# Nanobody variants against a Caulobacter OmpA-like domain-containing protein

The site on this Caulobacter OmpA-like domain-containing protein posed a problem of solvation. Its helices and loops mixed acidic and basic side chains with a few hydrophobic ones, and a binder covering such a surface must compensate for the water it strips from charged groups.

Target sequence: MQRRTFIIGTAALSAIPALASAEAGWSPPLIIRFAPGSAEIDRHAVGQLEGFKAAFEARANPRNGDSIRVTGHMDEAERRQNLRDLPQQRADAVVEALADLGMQRGRARARRSLDRLVDVAGPSADNRVVLLSWRVAS

Starting nanobody (VHH): QLQLVESGGGLVQAGGSMRLSCAASGSFSLGRMGWHRQAPGKQRELVAAISSRGTSYDDSVKGRFTISRDNTKNTVYLQMNSLKVEDTAVYYCARIVWAIREAKYWGQGTQVTVSS

All structures and binding effects here were computed, not measured, and may be mistaken. Numbering is sequential along each chain and follows no antibody scheme. Each round edited the reference, meaning the best binder so far. The first reference was the starting nanobody, which could not be placed reliably on the target.

## Round 1: Arg95Leu + Val97Arg

Arg95Leu + Val97Arg scored below the starting design and was dropped. The edits moved a positive charge along CDR3, but neither design had a dependable pose, so contacts could not explain the difference.

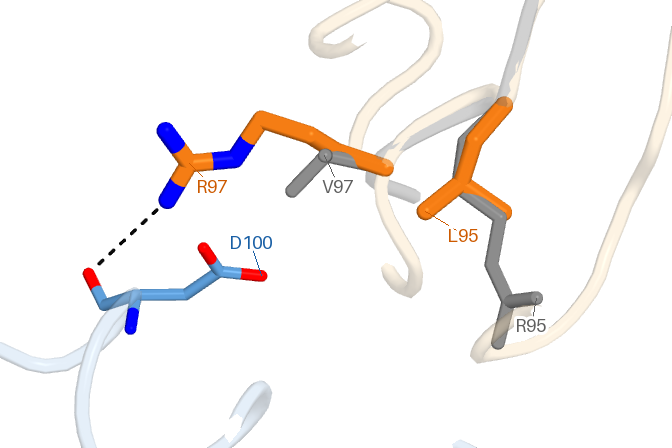
Arg95Leu + Val97Arg near target Asp100, with the old binder overlaid on the new pose, old side chains in gray, new ones in orange and target residues in blue. Each close-up shows one of several predicted models, with close polar atoms joined by dashes; the description keeps to bonds found in a majority of the models.

## Round 2: Phe28Ser + Arg32Ser + Trp98Arg

With Phe28Ser + Arg32Ser + Trp98Arg, computed binding went up sharply, and this variant became the reference. It had a well-defined pose. In CDR1, Ser28 hydrogen-bonded to target Glu57, while Ser32 lay against target Asp100 and bonded to it through both side chain and backbone.

In CDR3, Arg98 formed salt bridges with target Glu96 and Asp100, and its backbone also bonded to Asp100. These acids sit about a helical turn apart, a spacing that suits arginine's broad, positive guanidinium group. That pairing probably helped, although no edit was tested alone.

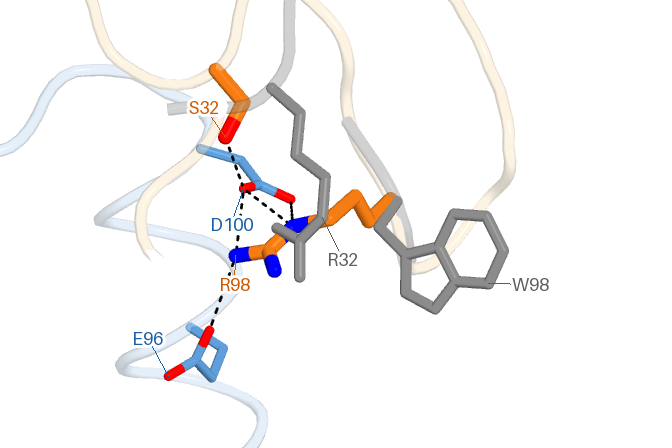
Arg32Ser + Trp98Arg beside target Glu96 and Asp100.

## Round 3: Ser28Thr + Ser32Lys

Ser28Thr + Ser32Lys gave a far poorer predicted binder and was discarded. Thr28 kept the hydrogen bond to target Glu57. Lys32 retained the backbone pairing with target Asp100 but lost serine's side-chain bond. Binder Arg95 also lost its bond to the Asp100 backbone, while binder Arg53 and Arg98 came close to target Arg105. Like charges can repel, but these contacts did not clearly explain so large a drop.

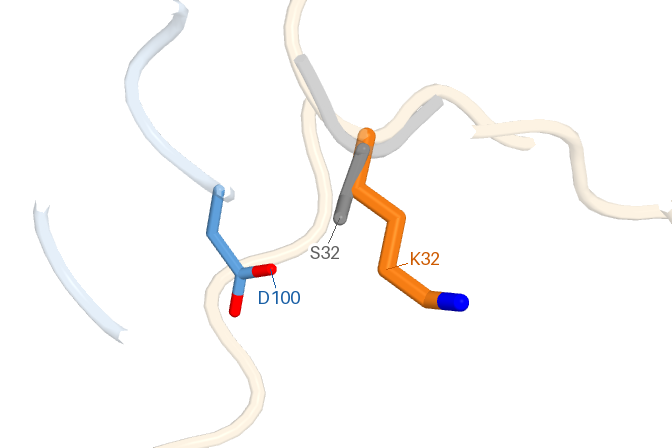
Ser32Lys beside target Asp100.

## Round 4: Ser32Arg + Ile100Tyr

Ser32Arg + Ile100Tyr was expected to reduce affinity greatly, so the reference stood. In CDR3, Ile100 had nestled against target Asp42, Arg43 and Val46, whereas Tyr100 rested on Arg43 alone. A flat ring may have fitted that patch less well than a branched aliphatic chain. Arg32 kept the backbone pairing with target Asp100, but other hydrogen bonds to that residue, from binder positions 32, 95 and 98, disappeared.

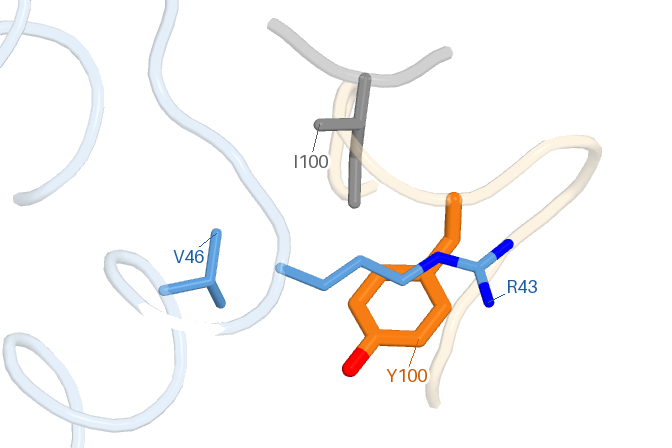
Ile100Tyr near target Arg43 and Val46, with the old binder overlaid on the new pose.

## Round 5: Ser29Thr + Ser32Arg + Ile100Lys

Ser29Thr + Ser32Arg + Ile100Lys scored far below the reference and was set aside. No reliable pose remained. Ser29 had bonded to the backbone of target Gly102, and Ser32 to target Asp100. Lysine would bring a positive charge to where Ile100 had met target Arg43, a plausible but unproven cause.

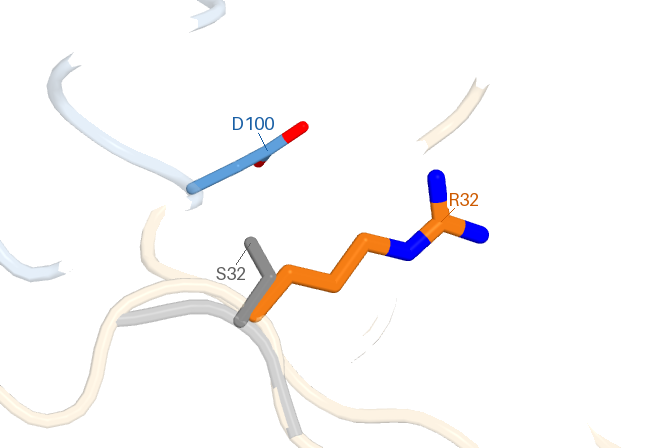
Ser32Arg near target Asp100, with the variant overlaid on the reference pose.

## Round 6: Ile100Asn + Glu102Leu

Computed binding went down steeply with Ile100Asn + Glu102Leu, which was not kept. The variant's placement was uncertain. In the reference, both CDR3 positions had engaged target Arg43, Ile100 through nonpolar contact and Glu102 through a salt bridge. A polar amide and an uncharged leucine were presumably poor substitutes in those roles.

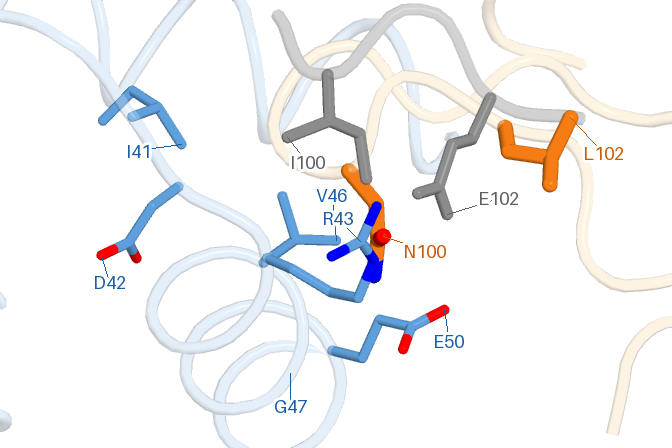
Ile100Asn + Glu102Leu overlaid on the reference pose, near target Asp42, Arg43 and Val46.

## Round 7: Ile96His + Glu102Ser

Ile96His + Glu102Ser was predicted to be very harmful and was rejected. It gave no trustworthy pose. Ile96 had only grazed target Asp100, so removing the salt bridge from binder Glu102 to target Arg43 was the more obvious suspect, though histidine might also have disturbed the shape of CDR3.

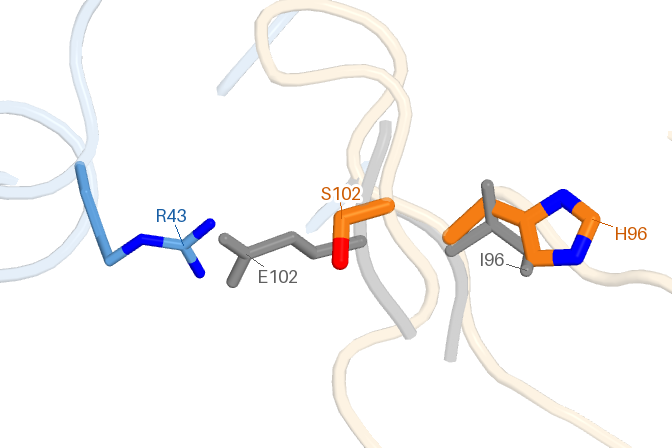
Ile96His + Glu102Ser with target Arg43.

## Round 8: Gly31Phe + Arg98Asn

Gly31Phe + Arg98Asn made a much poorer predicted binder, leaving the reference in place. Phe31 leaned on target Ala99 and Arg105, where glycine had made only glancing contacts, but binder Ser32 lost its backbone pairing with target Asp100. Short, neutral Asn98 kept its own backbone bond while giving up the salt bridges to target Glu96 and Asp100. The added packing apparently could not replace those polar interactions.

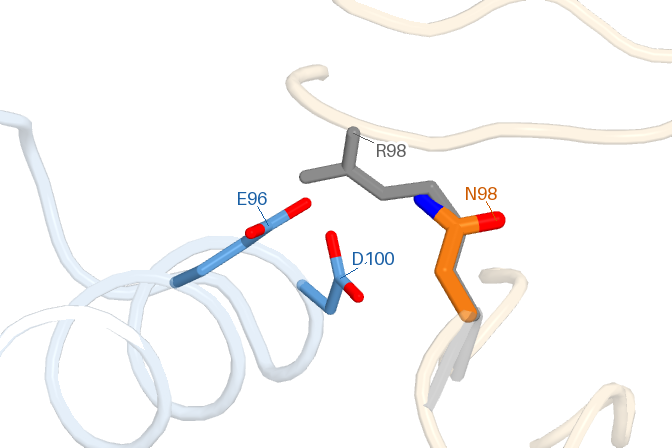
Arg98Asn beside target Glu96 and Asp100.

## Round 9: Gly31Leu + Ser32Phe + Val97Glu

Gly31Leu + Ser32Phe + Val97Glu scored far below the reference and went no further. The binder could not be positioned with confidence. Val97 had sat against target Val46, a nonpolar partner ill suited to a carboxylate. The hydrophobic CDR1 replacements may also have disrupted hydrogen bonding around target Asp100.

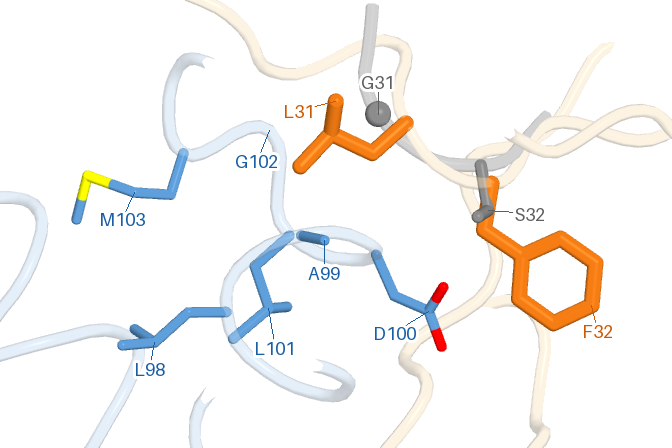
Gly31Leu + Ser32Phe overlaid on the reference pose, near target Ala99, Asp100 and Gly102.

## Round 10: Ser29Gly + Arg101Asn

Ser29Gly + Arg101Asn was predicted to be harmless but offered no clear gain, so it was not adopted. Gly29 gave up serine's hydrogen bond to the target Gly102 backbone, and binder Arg95 lost its bond to the target Asp100 backbone, suggesting that both bonds were dispensable. Neither Arg101 nor Asn101 touched the target consistently.

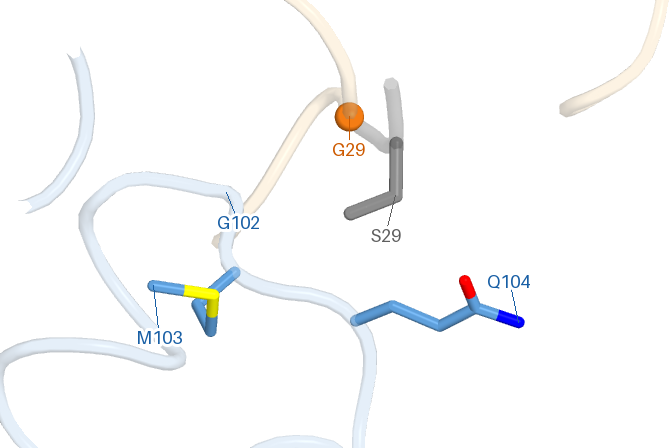
Ser29Gly beside target Gly102, Met103 and Gln104.

## Round 11: Ser28Gln + Arg53Trp

Ser28Gln + Arg53Trp was expected to reduce affinity and was dropped. Gln28 lost the hydrogen bond to target Glu57 and merely brushed target Lys53. In CDR2, Trp53 lay against target Glu96, with which arginine had formed a salt bridge. An indole can cover an acid but cannot balance its charge. Either loss could have mattered.

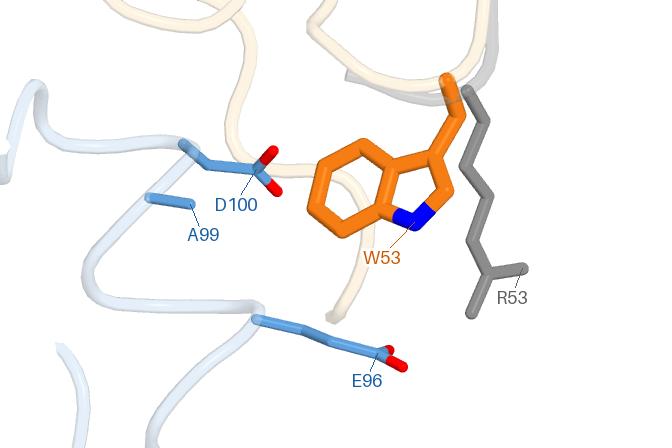
Arg53Trp beside target Glu96, Ala99 and Asp100.

## Round 12: Arg98Trp + Ile100Ser

With Arg98Trp + Ile100Ser, computed binding went down, and the reference was retained. Trp98 kept the backbone bond to target Asp100 but made no salt bridges. Small, polar Ser100 scarcely reached target Arg43, leaving most of isoleucine's patch uncovered. The pose shifted and binder Ser52 gained hydrogen bonds to target Glu96, evidently too little to compensate.

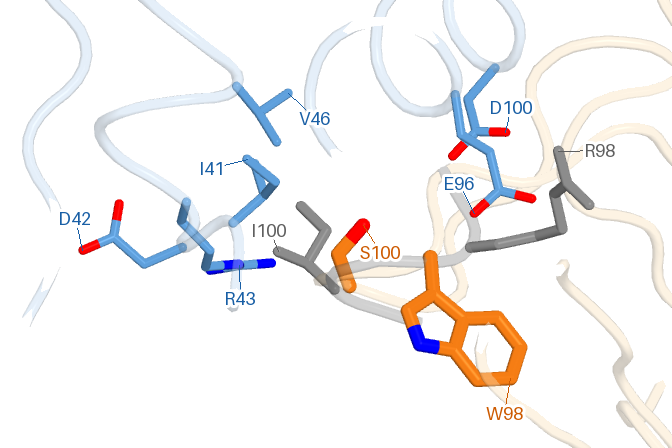
Arg98Trp + Ile100Ser with target Arg43, Val46, Glu96 and Asp100.

## Round 13: Ser29Gly + Ser32Arg

Ser29Gly + Ser32Arg produced a better predicted binder, which became the reference. Gly29 again lacked the bond to target Gly102. Arg32 preserved the backbone pairing and close contact with target Asp100, without serine's side-chain bond. Binder Ser27 gained a hydrogen bond to target Lys53, and binder Arg95 no longer sat near that like charge.

The contacts explained the gain only partly, since Arg95 also lost its bond to target Asp100 and binder Arg53 approached target Arg105. Glycine's flexibility may have helped CDR1 accommodate arginine. Arg32 had also appeared in rounds 4 and 5, but there without Gly29 or Ile100.

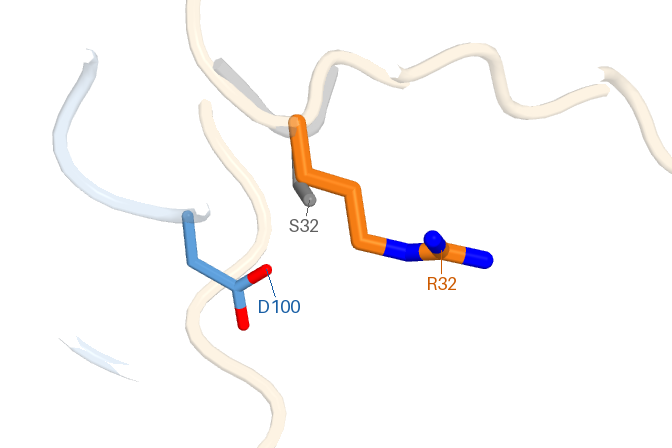
Ser32Arg beside target Asp100.

## Round 14: Gly29Ile + Ile100Met

Gly29Ile + Ile100Met scored far below the new reference and was discarded. No dependable pose emerged. Isoleucine may have crowded CDR1 near target Gly102, or flexible methionine may have fitted target Asp42, Arg43 and Val46 less snugly than Ile100 had.

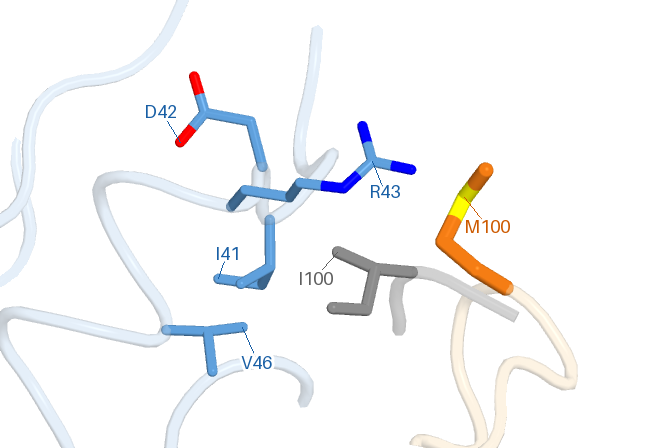
Ile100Met overlaid on the reference pose, near target Ile41, Asp42, Arg43 and Val46.

## Round 15: Arg98Trp + Glu102Arg + Lys104Leu

Arg98Trp + Glu102Arg + Lys104Leu was predicted to be harmful and was not kept. Every edit removed charge pairing: Trp98 with target Glu96 and Asp100, Leu104 with target Glu50, and Arg102 with target Arg43, which now faced a like charge. A new salt bridge from binder Arg32 to target Asp100 may have softened the loss.

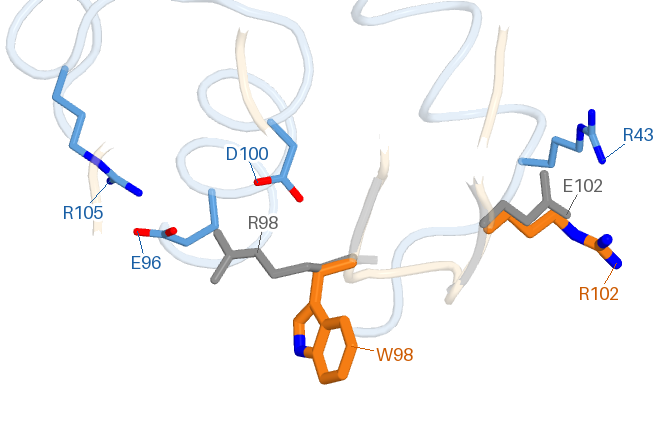
Arg98Trp + Glu102Arg with target Arg43, Glu96, Asp100 and Arg105.

## The best design and what the predictions favored

The round 13 variant ranked highest, far above the start in predicted binding. Its net edits were Phe28Ser + Ser29Gly + Trp98Arg, because position 32 had returned to arginine.

Final sequence: QLQLVESGGGLVQAGGSMRLSCAASGSSGLGRMGWHRQAPGKQRELVAAISSRGTSYDDSVKGRFTISRDNTKNTVYLQMNSLKVEDTAVYYCARIVRAIREAKYWGQGTQVTVSS

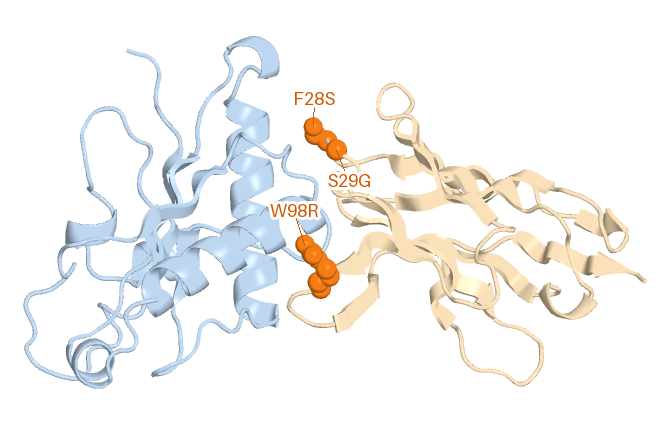
The final complex, with the target in pale blue, the binder in pale orange and side chains that differ from the start as orange spheres.

The predictions favored a binder that matched the target's charges locally. Binder Arg98 bridged target Glu96 and Asp100, with binder Arg53 also meeting Glu96. Binder Glu102 paired with target Arg43, and binder Lys104 with target Glu50. Aliphatic CDR3 side chains supplied the packing: Val97 on target Val46, Ala99 on target Ile41, and Ile100 across target Asp42, Arg43 and Val46.

In CDR1, the better designs had small residues at positions 28, 29 and 31, with serine or arginine at 32 pairing its backbone with that of target Asp100. Binder position 101 appeared tolerant of change.

Because edits always came in groups, these preferences remained inferences. The predictions argued against bulky residues at the small CDR1 positions, a charge at binder position 97, and removing or reversing the paired charges. They also favored keeping Ile100, since every variant that replaced it scored below its reference.